Researcher: The target is DNA mismatch repair protein MutT from Candidatus Woesearchaeota.

Target sequence: MKYDNPIPTVDLVIEYEDGIVIIERAGTPKGYALPGGHVDYGESTETAAIREAKEETNLDVSNLKLIGVFSDPLRDSRGHRMSIAYSAKGMGELKRGSDAKTVQVYSLDQIPKLAFDHDDILMRYKQNENH

Starting nanobody: QVQLQESGGGLVQPGGSLRLSCAASGFTVSDYYMGWFRQAPGKEREFVAASLAKIGATNYADSVKGRFTISTDNAKNTVYLQMNSLNSGDTAVYYCAAQEPGLYGARRASNYDYWGQGTQVTVSS

Modelled complex:
């Protein structure tokens, strides 16, 4: 028998051109979210963050800083998923990934309501800025 | 239309127990985020417990973990909050809430679209 383990994921607060990169989801459920995705077997959460940033936004990210682990069993209505969240600096040309409807840069004051618990991730990111 | 009706509140001595019920109509409780929140006089509404029965998941505020248990009875379309080892800090109006599962999580009151009218729980010596 296999254990029923939560699925590990990563999400990123990517700093790019004086704002934060936000994606609009193409699939169901619809809405706005931080770039992110599953951690693949055999990769670290840092490697997953870099890979997902490239896949979702075409950006190369550096200066990864851990925001926290967001592990509420109810954070995702599709099933039990936990998120290891990072902030990062993005470089390159911003382009949407195949799974996103759009990708845009928002100032912190203009970010729309985010999916899942991503507003909690953003709140902790803001607290860590200590400005 | 969606309706939630809490019951089971009352006066109880410290260390005692109460069971709150939330009868729902207009939707199936196992398909929704079902939450319990509470509000003491002069304080903000705070998260107590939530469940999404279709994925077998629950979560509790740290202040009630180990003392309170959320559960569902699908046949009665009802959600319960069993409250044990009650203390004066648990005195509040308790609200049942429901959110159709989608993009948003279960811990923030602002994510819930449907609310009951509340039931008073008073813990006094």
């Amino acid at each position: 028998m296999k254990y029923d383990n939560p699925i590990p994921t990563v999400d990123l607060v990517i700093e790019y051109e004086d704002g934060i990169v936000i994606i609009e989801r193409a699939g169901t459920p619809k809405g706005y979210a931080l770039p992110g995705g599953h951690v693949d077997y055999g990769e670290s959460t840092e490697t997953a963050a870099i890979r997902e940033a490239k896949e979702e936004t075409n950006l190369d990210v550096s200066n990864l800083k851990l925001i926290g682990v967001f592990s509420d069993p109810l954070r995702d209505s599709r099933g039990h998923r936990m998120s290891i969240a990072y902030s990062a600096k993005g470089m390159g040309e911003l382009k949407r990934g195949s799974d996103a409807k759009t990708v845009q840069v928002y100032s912190l004051d203009q970010i729309p309501k985010l999916a899942f618990d991503h507003d909690d991730i953003l709140m902790r990111y803001k607290q860590n800025e200590n400005h | 239309q969606v309706q939630l009706q809490e019951s089971g509140g009352g006066l109880v001595q410290p260390g005692g127990s109460l069971r709150l019920s939330c009868a729902a109509s207009g939707f199936t409780v196992s398909d929704y985020y079902m939450g319990w929140f509470r509000q003491a006089p002069g304080k903000e509404r705070e998260f107590v417990a939530a469940s999404l029965a279709k994925i077998g998941a629950t979560n509790y505020a740290d202040s009630v973990k180990g003392r309170f248990t959320i559960s569902t009875d699908n046949a009665k379309n009802t959600v319960y909050l069993q409250m044990n080892s009650l203390n004066s800090g648990d005195t509040a109006v308790y609200y049942c809430a429901a959110q159709e599962p989608g993009l948003y999580g279960a811990r923030r009151a602002s994510n819930y679209d449907y609310w009951g009218q509340g039931t008073q729980v008073t813990v006094s010596s």

Modeller: All structures and binding effects here are computed predictions, not experimental measurements.

Researcher: The binder's Leu103, numbered sequentially, sits in CDR3 against target Arg25, Pro29, Gly31 and Ala115, with a backbone hydrogen bond to Phe116. Gain, loss or no change from L103I?

Modeller: Essentially no predicted change, so the starting design remains the parent. Isoleucine keeps those contacts and also rests against target Lys30 and Phe116, but rearranging the same hydrophobic bulk seems to achieve little.

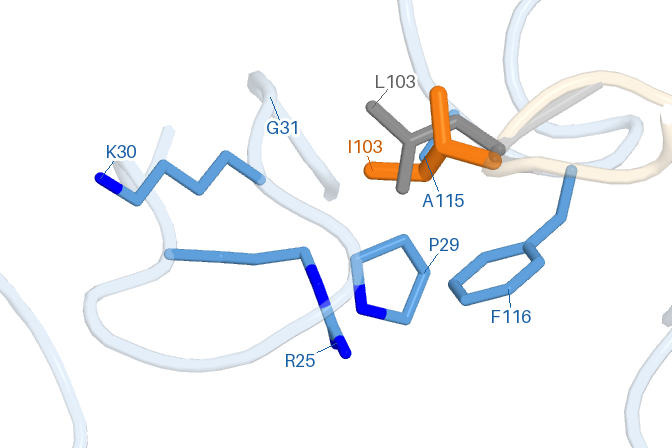
L103I beside target Arg25, Pro29 and Phe116, with the old side chain gray, the new one orange and target residues blue. Each close-up shows one of several predicted models, with close polar atoms joined by dashes; only those that persist from model to model count as bonds in the text.

Researcher: Binder Thr58 in CDR2 grazes target Pro73 and Leu74, and Leu103 has the contacts just described. Your verdict on T58Q+L103A: tighter, looser or the same?

Modeller: Much tighter in the prediction, and this becomes the parent. Gln58 still only grazes the target. Ala103 gives up target Arg25 and Gly31 but keeps Pro29, Ala115 and the Phe116 bond. A smaller side chain may let that backbone settle more comfortably, though neither substitution is tested alone.

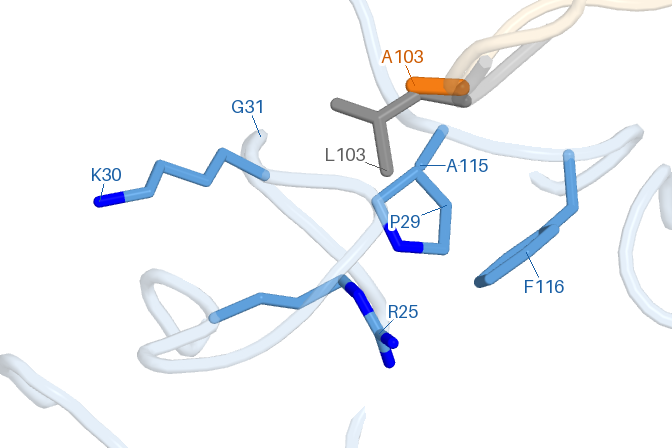
L103A among target Arg25, Pro29, Ala115 and Phe116.

Researcher: Binder Lys54 brushes target Ser77, Gln58 brushes Pro73 and Leu74, Gln99 has no lasting contact, and Ala103 meets Pro29 and Ala115. Does K54A+Q58T+Q99F+A103I improve binding?

Modeller: No, predicted binding is far worse. Ala54 and Phe99 make no stable contact, Thr58 stays peripheral, and Ile103 spreads onto target Arg25, Lys30 and Gly31. Binder Arg108 gains a salt bridge to target Asp119. Restoring threonine at 58 and bulk at 103 plausibly undoes the previous gain, although the other substitutions may contribute.

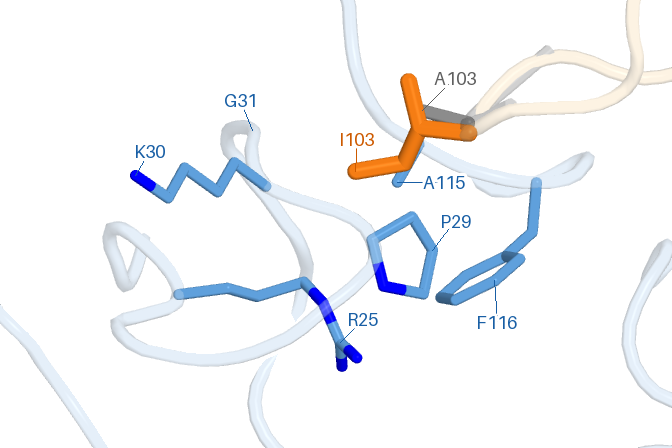
A103I beside target Arg25, Pro29, Lys30 and Ala115.

Researcher: Gly56 in the binder's CDR2 has no steady partner. Will G56R let the binder engage the target more strongly?

Modeller: Yes, more strongly as modelled, and this variant becomes the parent. Arg56 forms a salt bridge with target Asp4, while binder Asn59 slips off target Leu74. The long, positive side chain probably helps by reaching a negative charge that glycine cannot.

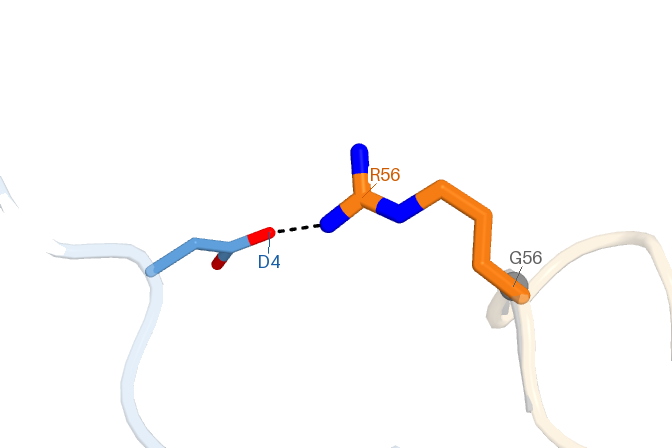
G56R with target Asp4.

Researcher: Binder Asn59, also in CDR2, lies against target Asp72 and hydrogen-bonds to it. Does N59Q make the binder stickier?

Modeller: No, it is predicted to be far less sticky. Gln59 keeps the bond and adds contact with target Leu74, so the contacts do not explain the loss. The extra methylene may simply be awkward to accommodate.

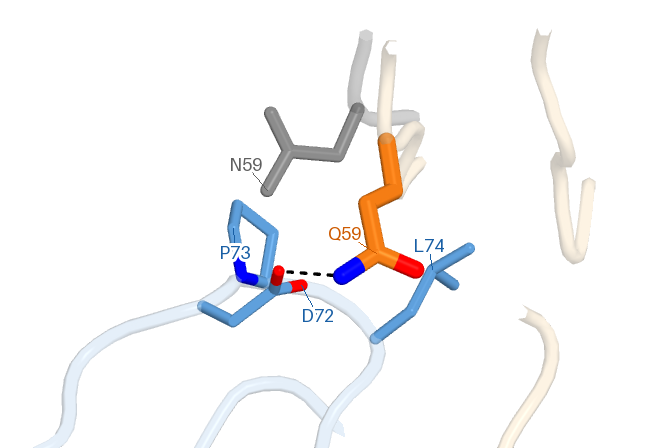
N59Q beside target Asp72, Pro73 and Leu74.

Researcher: Binder Ala57 rests on target Pro73 and Leu74, near the bond from Asn59 to Asp72. Gain, loss or no change from A57F+N59Y?

Modeller: A large predicted loss. The variant has no reliable placement on the target, so its contacts are unknown. Two aromatic rings may overcrowd a spot where short side chains sit close to the target loop.

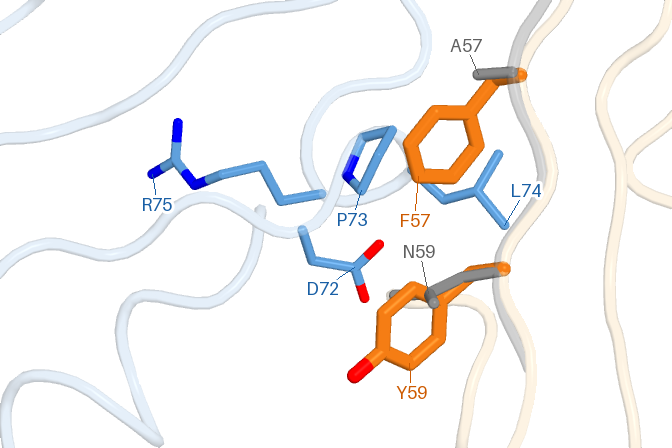
A57F+N59Y overlaid on the parent's pose, near target Asp72, Pro73 and Leu74.

Researcher: Binder Tyr33 in CDR1 lies against target Leu74 and Ser77 and hydrogen-bonds to their backbones. Leu52 meets target Ser77, Ile55 meets Gly79, and Pro101 skims Ser77. Is Y33G+L52Y+I55T+P101E tighter, looser or the same?

Modeller: Far looser, by prediction, with no trustworthy bound arrangement. Losing the ring and hydroxyl of Tyr33 is a plausible cause, but four simultaneous substitutions leave the blame unassigned.

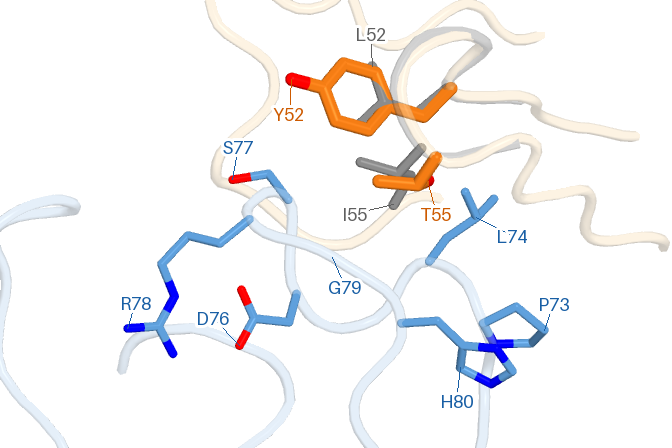
I55T and L52Y overlaid on the parent's pose, near target Ser77, Arg78 and Gly79.

Researcher: Binder Ser51 grazes target Leu74, Ala103 meets Pro29 and Ala115, Ser110 has no steady partner, and Asn111 hydrogen-bonds to Lys113. Does S51K+A103S+S110D+N111D bind better?

Modeller: Yes, predicted binding goes up, and all four carry into the parent. Ser103 trades packing for a hydrogen bond to the target's Lys30 backbone, keeping the Phe116 bond. Asp111 forms a salt bridge with target Lys113, although binder Arg108 now sits near that same positive charge. Lys51 still only grazes, and Asp110 stays free. The two new polar contacts are likely contributors, but neither is isolated.

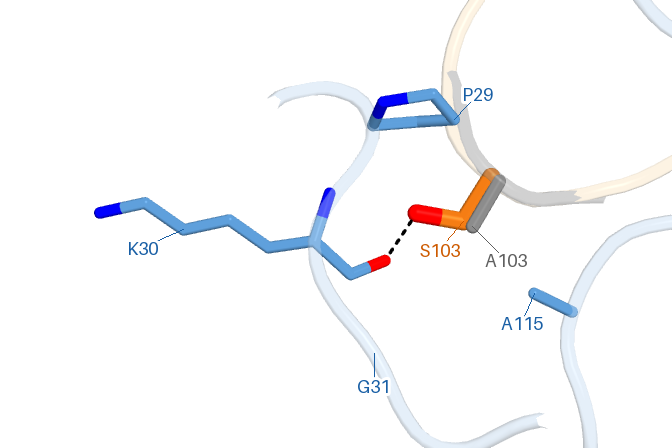
A103S beside target Pro29, Lys30, Gly31 and Ala115.

Researcher: In this parent, binder Asn59 bonds to target Asp72 and also touches Pro73. Will N59D engage the target more strongly?

Modeller: No, much less strongly in the model. Asp59 touches target Leu74, but loses the hydrogen bond and puts a negative charge beside Asp72. Since size hardly changes, repulsion and the missing amide donor are the likely causes.

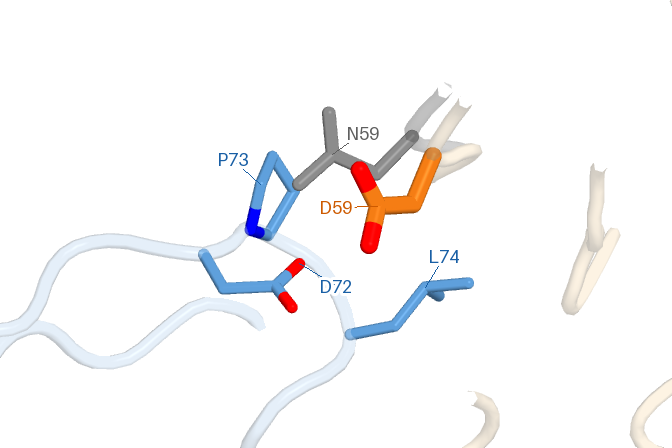
N59D beside target Asp72, Pro73 and Leu74.

Researcher: Binder Ala57 meets target Pro73 and Leu74, while Tyr104 lies across Lys113, Leu114 and Ala115. Binder Arg108 is near that lysine and Asp111 pairs with it. Does A57Y+Y104S+R108Q+D111N make the binder stickier?

Modeller: No, it is expected to be far less sticky, and no dependable complex emerges. Crowding at 57 and losing both aromatic packing and a salt bridge could outweigh any relief from removing the charge at 108.

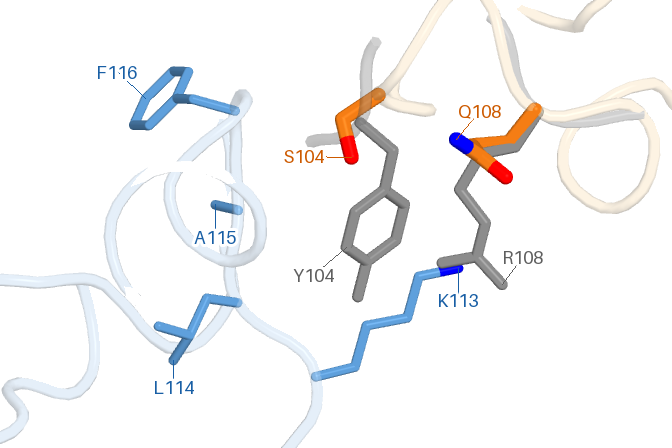
Y104S and R108Q overlaid on the parent's pose, near target Lys113, Leu114 and Ala115.

Researcher: Binder Tyr33, Leu52 and Ile55 hold target Leu74, Ser77 and Gly79, while Ser103 bonds to the Lys30 and Phe116 backbones. Gain, loss or no change from Y33L+L52M+I55D+S103K?

Modeller: A large computed loss, with the docking too uncertain to read contacts from. Leucine cannot replace tyrosine's side-chain hydrogen bonds, and charges at 55 and 103 may fit poorly, so several parts of the interface could suffer together.

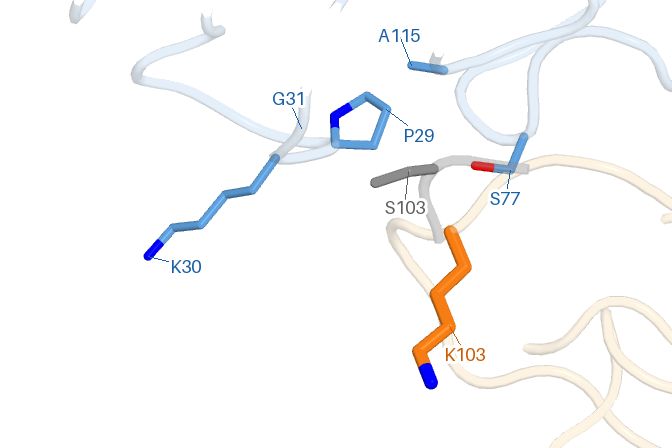
S103K with target Pro29, Lys30, Ser77 and Ala115.

Researcher: Binder Ile55 rests on target Gly79, and Asn59 bonds to Asp72. Your verdict on I55W+N59F: tighter, looser or the same?

Modeller: Much looser as predicted, and the binder shifts. Trp55 covers target Pro73, Gly79 and His80, while Phe59 meets Pro73 and Leu74 without bonding to Asp72. Binder Tyr33 loses its hold on target Leu74, which binder Phe47 and Leu52 now touch. The added hydrophobic contact apparently cannot replace the original arrangement.

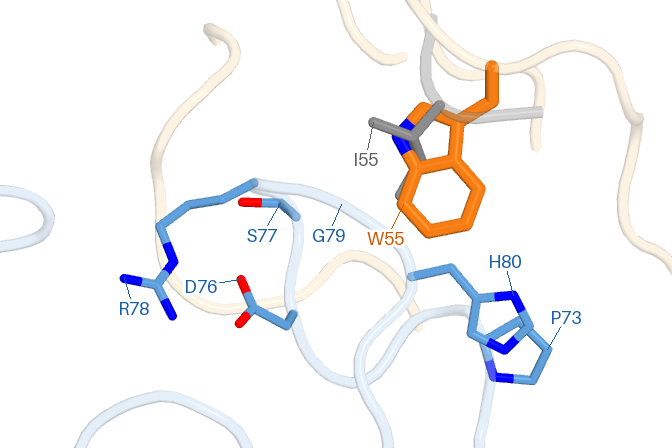
I55W beside target Pro73, Gly79 and His80.

Researcher: With binder Ile55 on target Gly79 and Pro101 in CDR3 skimming Ser77, does I55V+P101D improve binding?

Modeller: No, modelled binding is worse. Val55 still reaches Gly79, while Asp101 has no stable partner. The contacts change too little to explain much, but losing proline's rigidity or some bulk at 55 may matter.

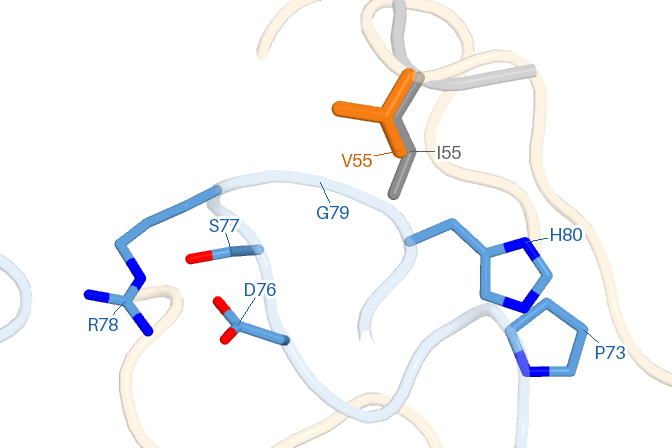
I55V beside target Ser77, Gly79 and His80.

Researcher: Binder Tyr33 bonds to the target backbone at Leu74 and Ser77, and Leu52 leans on Ser77. Will Y33F+L52W engage more strongly?

Modeller: No, far less strongly by prediction. Phe33 touches Leu74 but loses both bonds. Trp52 spans target Ser77, Arg78 and Gly79, while binder Ile55 loses Gly79 and Ala57 loses Pro73. Binder Arg108 gains a salt bridge to target Asp119. The missing hydroxyl and displacement of neighbours by tryptophan could each contribute to the drop.

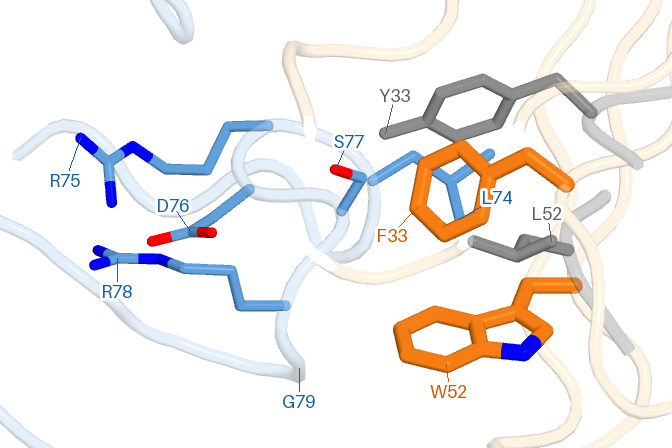
Y33F+L52W beside target Leu74, Ser77, Arg78 and Gly79.

Researcher: Binder Gly102 bonds through its backbone to target Ser77, Ser103 bonds to Lys30 and Phe116, Tyr104 covers Lys113 through Ala115, and Asp111 pairs with Lys113. Is G102S+S103G+Y104E+D111T stickier?

Modeller: No, less sticky in the model. The Phe116 bond survives, but the Ser77 and Lys30 bonds and the salt bridge disappear. Ser102 merely brushes target Pro29, and Glu104 brushes Lys113. Binder Pro101 settles onto target Ser77, probably too little compensation for what CDR3 gives up.

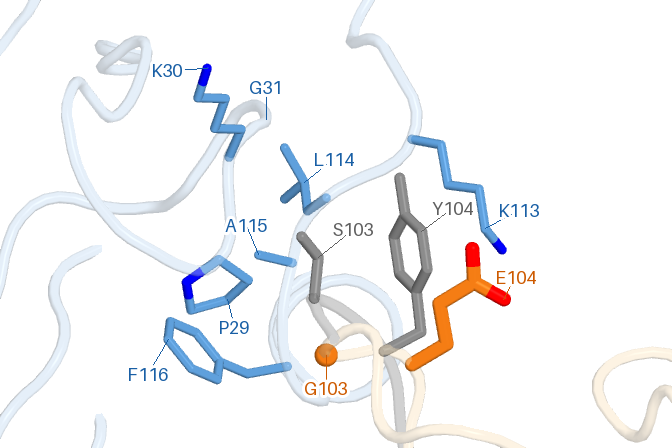
S103G and Y104E near target Lys30, Lys113, Ala115 and Phe116.

Researcher: Binder Tyr33 and Gly102 both hold target Ser77, with Tyr33 also on Leu74, Ser103 on Lys30 and Phe116, and Asp111 on Lys113. Gain, loss or no change from Y33N+G102D+S103D+D111E?

Modeller: A large predicted loss. Asp102 adds a hydrogen bond to target Ser77, and Asp103 swaps the Lys30 bond for a salt bridge to Arg25. However, Asn33 keeps only its Ser77 bond, Glu111 leaves Lys113, and binder Ala57, Asn59 and Tyr104 each lose some packing. Those losses, plus the cost of stripping water from new charges, may outweigh the additions.

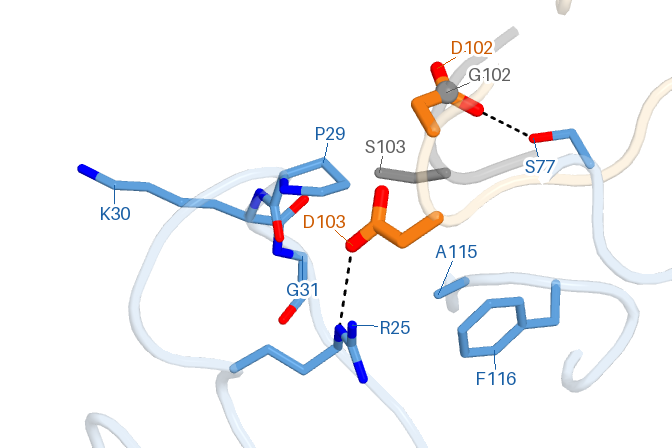
S103D and G102D near target Arg25, Pro29, Ser77 and Phe116.

Researcher: Which design comes out best overall?

Modeller: The parent carrying S51K+G56R+T58Q+L103S+S110D+N111D. Its interface is confidently modelled, and its predicted binding is far better than the starting design's.

Final sequence: QVQLQESGGGLVQPGGSLRLSCAASGFTVSDYYMGWFRQAPGKEREFVAAKLAKIRAQNYADSVKGRFTISTDNAKNTVYLQMNSLNSGDTAVYYCAAQEPGSYGARRADDYDYWGQGTQVTVSS

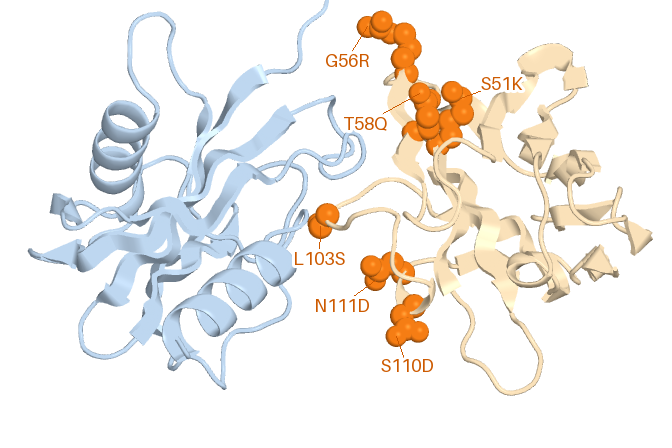
The final complex, with the target pale blue, the binder pale orange and side chains that differ from the start as orange spheres.

Researcher: What does this target want from a binder?

Modeller: The predictions favor a close fit to the target loop from Asp72 to Gly79. The clearest requirement is a short, neutral amide at binder 59, facing Asp72, since both glutamine and aspartate fare far worse. Arginine at binder 56, reaching target Asp4, also has support from a single substitution.

The remaining preferences are inferred from combined substitutions. They favor binder Tyr33 for backbone hydrogen bonds, aliphatic Leu52 and Ile55, and a small Ala57. In CDR3, they favor Gly102 beside target Ser77, a small residue such as serine at 103 between the target's Lys30 and Phe116 backbones, aromatic Tyr104 across Lys113 through Ala115, and Asp111 paired with Lys113.

They weigh against large aromatics at binder 52, 55, 57 and 59, removing the Tyr33 hydroxyl, and placing negative charge beside target Asp72. Extra contacts are a poor guide to predicted affinity here, especially when they come at the expense of existing hydrogen bonds.